Biochemist: The target is 23S rRNA (pseudouridine(1915)-N(3))-methyltransferase RlmH, from Bacillota.

Its sequence: MKITIISETKIQNKYTKEAIKEYTKRLGAFAKVNHLITSNPEKDIPKNAYVIQIDENGESISSEELAQKIDNLAVHGHSHIVFLLETSSSISSDFSLAISQMDMDSDILSIVLYEQIYRAFTIIHNRTYHK

The starting minibinder: GGEFKFKIITLFGTFLYDQSNGFSEKDIEEFLEERKEALKNYDKDDKDEKEFFKSFIELLEKLAEKLKKNDPEAKEVAQEILKFLKDALQ

A model of the two together, with the target as the first chain:
Amino acid sequence: MKITIISETKIQNKYTKEAIKEYTKRLGAFAKVNHLITSNPEKDIPKNAYVIQIDENGESISSEELAQKIDNLAVHGHSHIVFLLETSSSISSDFSLAISQMDMDSDILSIVLYEQIYRAFTIIHNRTYHK
Amino acid sequence: GGEFKFKIITLFGTFLYDQSNGFSEKDIEEFLEERKEALKNYDKDDKDEKEFFKSFIELLEKLAEKLKKNDPEAKEVAQEILKFLKDALQ
Repeated sequence: MKITIISETKIQNKYTKEAIKEYTKRLGAFAKVNHLITSNPEKDIPKNAYVIQIDENGESISSEELAQKIDNLAVHGHSHIVFLLETSSSISSDFSLAISQMDMDSDILSIVLYEQIYRAFTIIHNRTYHK
Repeated sequence: GGEFKFKIITLFGTFLYDQSNGFSEKDIEEFLEERKEALKNYDKDDKDEKEFFKSFIELLEKLAEKLKKNDPEAKEVAQEILKFLKDALQ
């Protein structure tokens, strides 16, 4: 499974960058994770990726529901999930996910997104190995 | 240090993520009690971390009070918490 987070702005905060690096390392047990900064997200979305738009008006789902969604995508042959973080809502996506219905700063939003992705893989892994 | 503040950010962010239709009084009271117990057991000699943690808990208490009264200002208090956490990253 490959996970790509696409955003239009570079994360400059030192603590946020360190947190993302640590999440990427921990996620390495489950997936290859990268963060792509681009001024043109539509151009850089892989053609066969399942695209999740992060949008405060998107669907609110639990950590367990997100885990089930990711697991179902893997079972049905999706090998690449793209999260669009702080990109235009006009970009076509397969699912719209709300991290919160409140406006969040980009640093906090990034940290929470990475935490939720990590939590989702942990839930999937625990269901398999801790029965 | 910054690692502690990051943990608080992820805890509150996860709490918000799991609130599908806004805040539940029960859920915020449980979260608040967990944070209070963590502060009670906080045994590090780091005054800045302890003061940050106390300030976060005070804001959570304010949120819990607004939710108990069905006060529409509860969402504004949640925004105050997010701003407090954002300022900690600066």

Structural biologist: Every structure and outcome we discuss is a computed prediction, plausible but unverified by measurement.

Biochemist: How does L11->D + L63->F in the binder affect affinity for the target?

Structural biologist: It probably raises it, and this candidate becomes the parent sequence. Neither position 11 in helix 1 nor position 63 in helix 3 makes a lasting target contact before or after, so the contacts do not explain the gain.

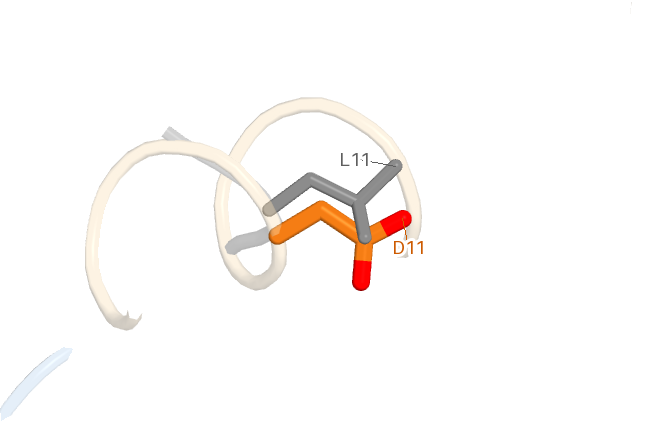
L11->D, with no target residue near enough to draw; close-ups show old side chains in gray, new ones in orange and target residues in blue. Here and below, any dashes link polar atoms that lie close in one sampled model; the text goes by what most predictions agree on, which may be fewer bonds.

Biochemist: Would you call S20->H better, worse or a tie?

Structural biologist: A predicted tie, so the parent sequence stays. This loop serine hydrogen-bonds to target S60, whereas histidine rests against target S60 and S62. Binder K75 and L82 also pick up target M102. The added packing may simply offset the lost bond.

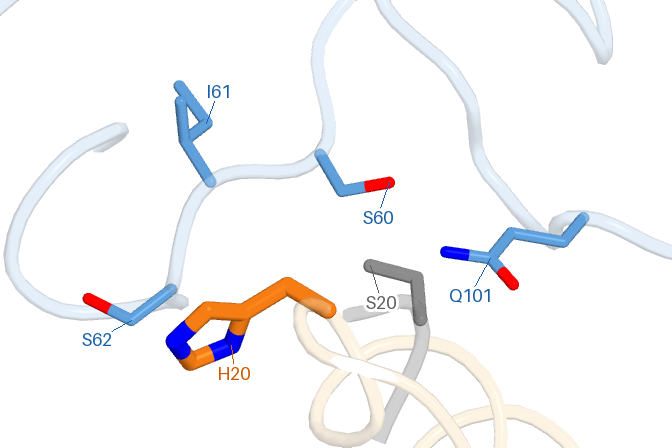
S20->H beside target S60, I61, S62 and Q101.

Biochemist: Is T14->Y + L16->W expected to increase affinity?

Structural biologist: No, a large decrease is expected. In the parent's helix 1, T14 hydrogen-bonds to target Q116 and leans on target R119, while L16 meets target M102. The candidate cannot be placed reliably, so its contacts are unknown. The bulky rings may crowd the interface, but neither can be blamed separately.

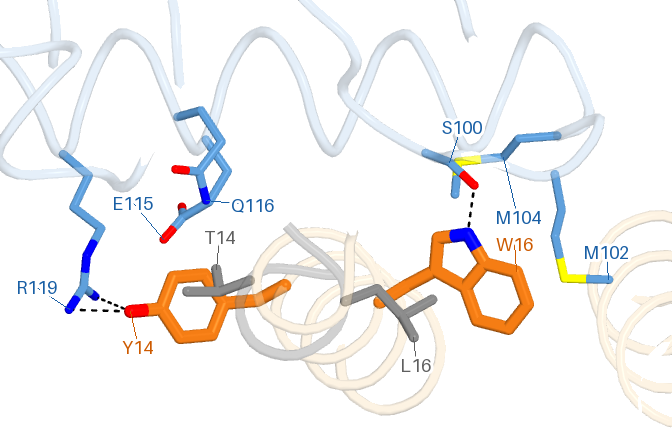
T14->Y + L16->W with target M102, M104, Q116 and R119.

Biochemist: True or false: compared with the parent sequence, L89->V alters binding very little.

Structural biologist: False; predicted binding deteriorates. At this end of helix 4, both residues make a backbone hydrogen bond to target N13, and valine adds contact with target Y15. That does not explain the loss, though valine's poorer fit to helical geometry might.

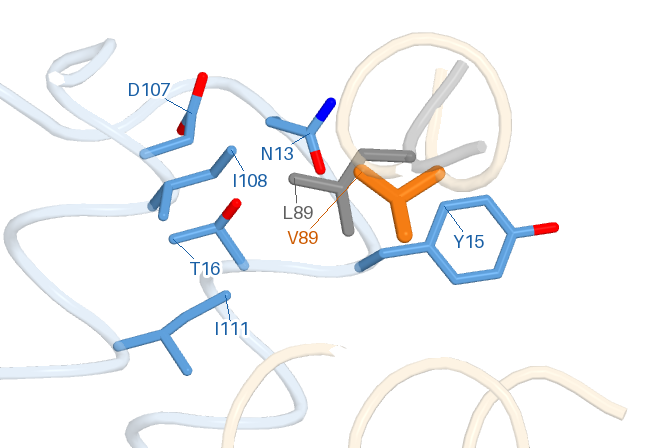
L89->V near target N13, Y15 and D107.

Biochemist: What is the net effect of L89->Y + Q90->S?

Structural biologist: A large loss in modelled binding. Tyrosine keeps the backbone bond and lies against target N13 and Y15, while terminal position 90 has no stable contact either way. Binder L82 gains target I108, but hydrogen bonds vanish from binder T14 to target Q116 and from binder D18 to the target's S63 backbone. The larger ring may shift the binder, though its effect is not isolated.

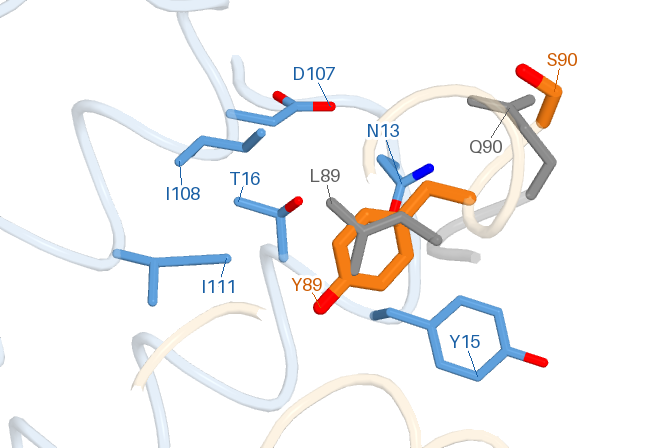
L89->Y + Q90->S near target N13, Y15 and I108.

Biochemist: Relative to the parent sequence, is G2->V + T10->Y tighter or looser?

Structural biologist: Much looser, by prediction. In helix 1, V2 settles against target Y15, which glycine only grazes. Position 10 leaves target E115 for target Y23 and I111. The binder's S20 backbone gains a hydrogen bond to target S60, while D18 loses its bond to target S63. Extra hydrophobic contact seems insufficient, and either change could be responsible.

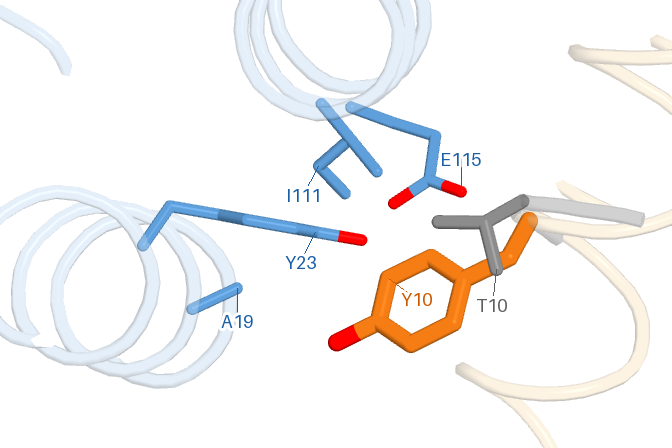
T10->Y among target A19, Y23, I111 and E115.

Biochemist: What does T10->V + I28->A do to affinity?

Structural biologist: It probably raises it, and both changes join the parent sequence. Valine sits against target E115 as threonine does, with a methyl replacing the hydroxyl. Position 28, in helix 2, stays off the interface.

Binder K75 and L82 gain target M102, and the S20 backbone bonds to target S60. Meanwhile, the T14 and D18 hydrogen bonds go, as does binder Y17's contact with target L97. The binder may be settling differently, but the credit belongs to the pair.

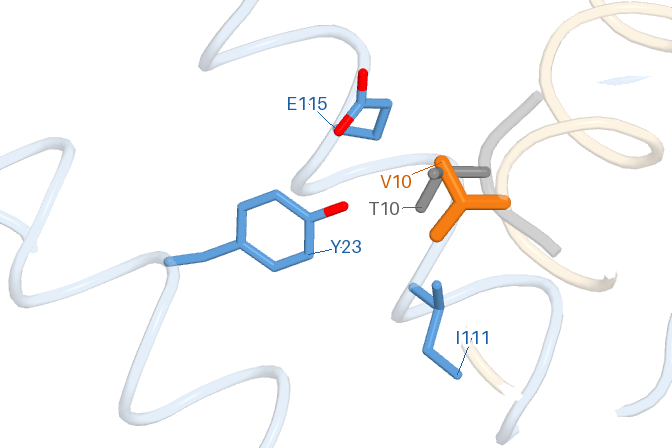
T10->V beside target Y23, I111 and E115.

Biochemist: Better, worse or a tie for V10->D + T14->S?

Structural biologist: Worse, as computed. D10 hydrogen-bonds to target Y23, and S14 to target E115 and Q116, which T14 only skims in this parent. However, aspartate puts a negative charge beside target E115, and the binder's S20 backbone bond is lost. Repulsion and the cost of stripping water from polar groups plausibly outweigh the new bonds.

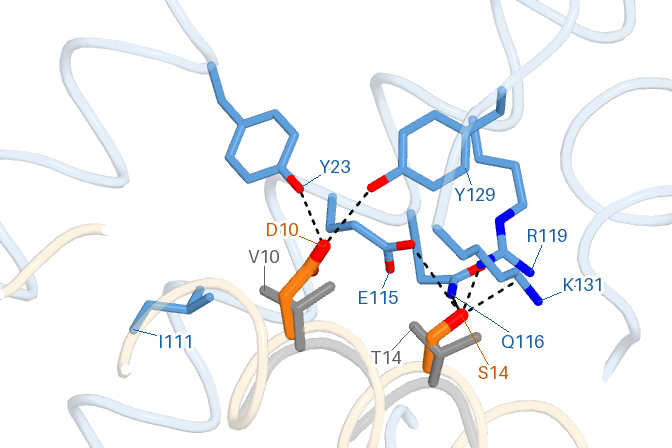
V10->D + T14->S with target Y23, E115, Q116 and R119.

Biochemist: Should we expect L82->F to increase affinity?

Structural biologist: No, expect a steep drop. This helix 4 leucine touches target M102 and I108. Phenylalanine keeps I108 but exchanges M102 for target M104. Binder T14 regains its bond to target Q116, while S20 loses its backbone bond. Both side chains are hydrophobic, so the rigid ring's shape is the likely problem.

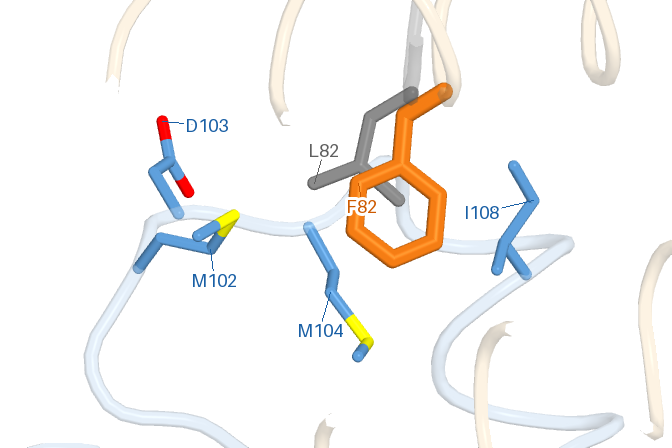
L82->F among target M102, D103, M104 and I108.

Biochemist: True or false: Q79->M + L82->K makes little difference to binding.

Structural biologist: False; modelled binding falls sharply. In helix 4, M79 nearly loses glutamine's contact with target M102. K82 keeps M102 and reaches target D103, bonding to its backbone, but gives up target I108. Binder F6 moves from target Y23 to Y15 and T16, V10 gains target I111, and S20 loses its bonds to target S60. A charge probably suits this oily patch poorly, although M79 may share the blame.

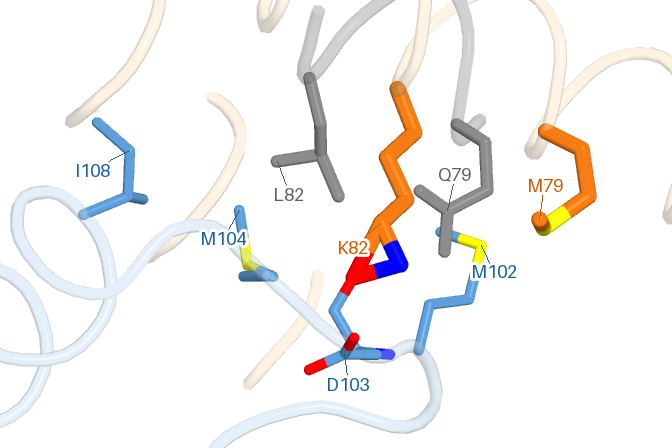
Q79->M + L82->K with target M102, D103, M104 and I108.

Biochemist: What is the net result of L82->W?

Structural biologist: A large predicted loss. Like phenylalanine, tryptophan contacts target M104 and I108 and leaves M102. Binder K75 also loses target M102, and S20 loses a bond to target S60. Together, the aromatic candidates suggest that this site prefers leucine's smaller, aliphatic shape.

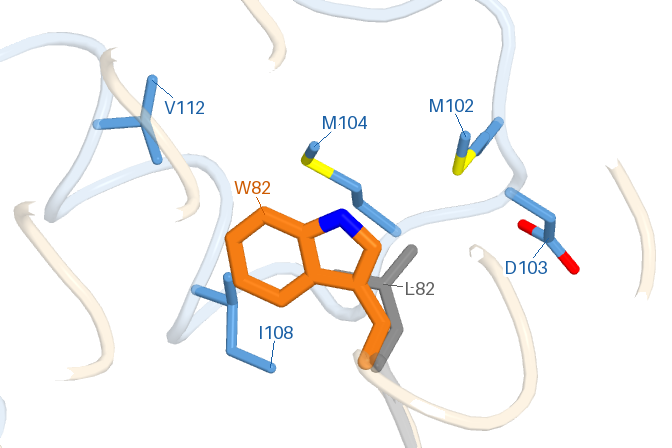
L82->W among target M102, M104, I108 and V112.

Biochemist: Does F6->I give a tighter or looser binder than the parent sequence?

Structural biologist: Tighter, by prediction, and it is carried forward. In helix 1, phenylalanine lies against target A19, Y23 and I111, whereas isoleucine meets target Y15 and A19. The smaller branched side chain may fit more comfortably against that target helix, even though it gives up contacts.

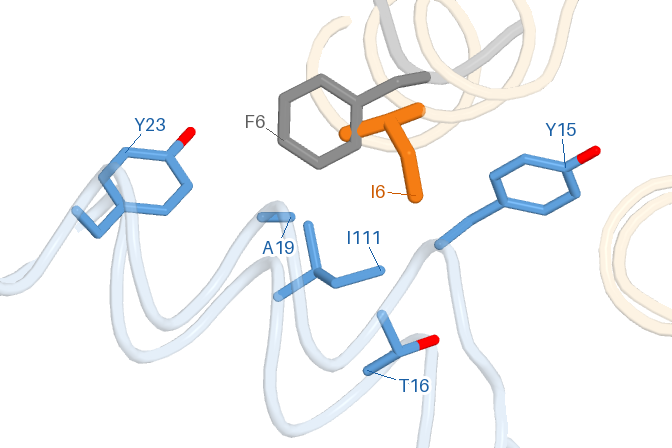
F6->I with target Y15, A19, Y23 and I111.

Biochemist: How does affinity respond to I9->F + Q79->R?

Structural biologist: It probably falls a long way. In helix 1, I9 spans target I108 and I111, but phenylalanine retains only I108. In this parent, Q79 contacts target M102 and D103 and hydrogen-bonds to the D103 backbone; arginine merely brushes M102. Binder Y17 also loses target I61, and L82 loses target M104. Both helices appear to lose their fit, and the two effects cannot be separated.

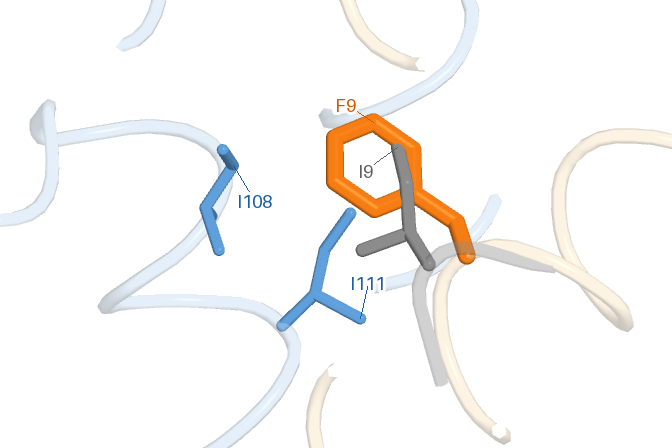
I9->F beside target I108 and I111.

Biochemist: How would you tag K75->N: better, worse or tie?

Structural biologist: A tie in computed binding, so K75 stays. This helix 4 lysine rests on target M102, which the shorter asparagine hardly reaches. Binder Q79 also loses its packing and hydrogen bond with target D103, suggesting that these contacts are dispensable here.

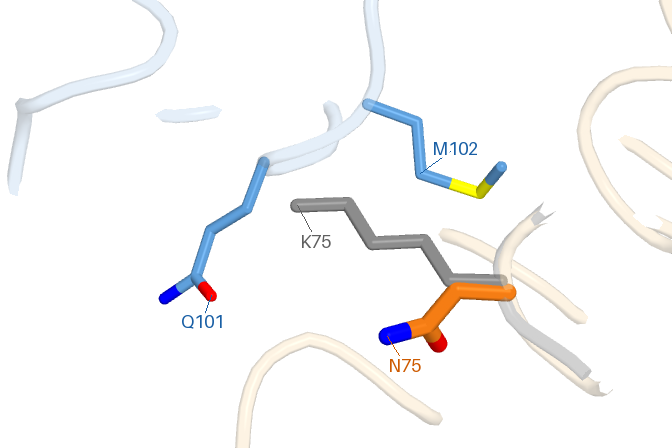
K75->N beside target Q101 and M102.

Biochemist: Is Q90->T expected to raise affinity?

Structural biologist: No, it is expected to stay about level, and the parent sequence stands. Either terminal residue only grazes target N13. Binder K86 gains a salt bridge to target D107 and L89 gains target Y15, without evident benefit.

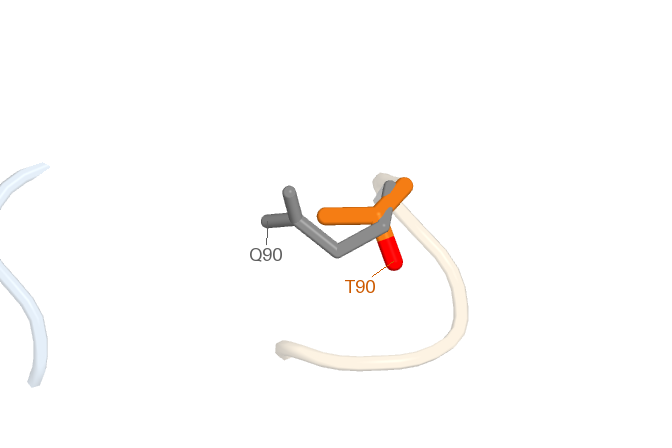
Q90->T, with no target residue close enough to draw.

Biochemist: True or false: Y17->H leaves binding much as it is.

Structural biologist: False; predicted binding weakens. This helix 1 tyrosine hydrogen-bonds to the target's I61 backbone and nestles against target I61, S62, I99 and Q116. Histidine keeps that bond and adds others to the I99 backbone and Q116, but packs only against Q116. Binder A78 and Q79 also lose packing with target M102 and D103, respectively. Tyrosine's broad surface seems worth more than the extra bonds.

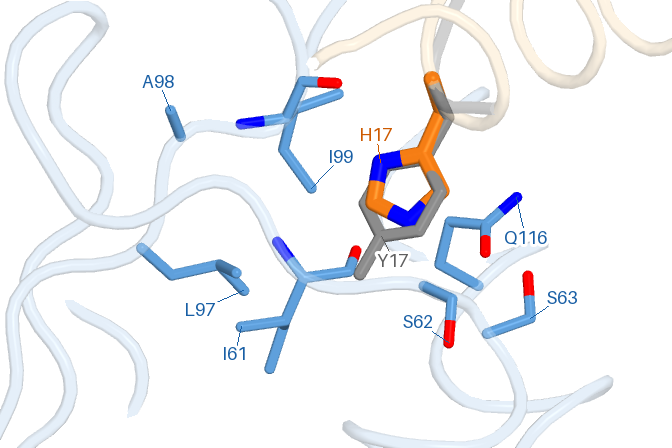
Y17->H among target I61, S62, I99 and Q116.

Biochemist: Which candidate is best overall?

Structural biologist: The one carrying F6->I + T10->V + L11->D + I28->A + L63->F. It is predicted to bind far better than the start, with a confidently modelled interface.

Its sequence: GGEFKIKIIVDFGTFLYDQSNGFSEKDAEEFLEERKEALKNYDKDDKDEKEFFKSFIELLEKFAEKLKKNDPEAKEVAQEILKFLKDALQ

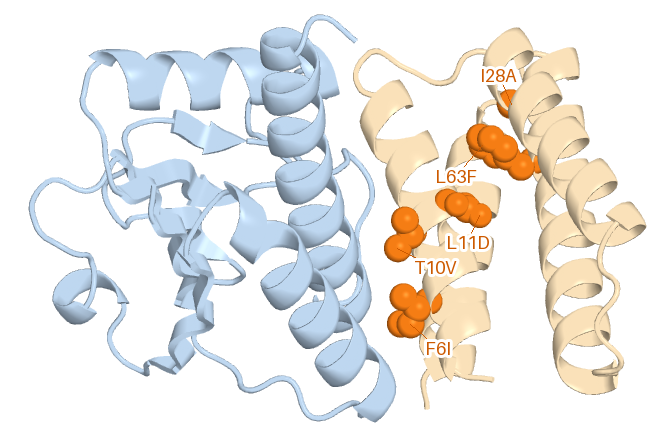
The whole final complex, with the target pale blue, the binder pale orange and side chains that differ from the start as orange spheres.

Biochemist: What does this target want from a binder?

Structural biologist: The predictions favor moderately sized hydrophobic side chains on helices 1 and 4. On helix 1, that means I6 against target Y15 and A19, I9 against target I108 and I111, uncharged V10 beside target E115, and L16 against target M102 and M104. Compact T14 meets target R119, and position 17 does better with tyrosine than histidine around target I61 and I99.

On helix 4, they favor leucine at 82, facing target M102, M104 and I108, with binder K75, A78 and Q79 also bordering M102. Binder K86 forms a salt bridge with target D105, though no candidate probes it, and leucine is preferred at 89, by target N13. Positions 20, 75 and 90 tolerate the changes tried.

The predictions disfavor aromatic rings at 82 and valine at 89. Less certainly, because those changes come in pairs, they discourage rings at 9, 10, 14, 16 and 89, an acid at 10, lysine at 82 and replacing Q79. Added hydrogen bonds are not expected to make up for a poorer fit.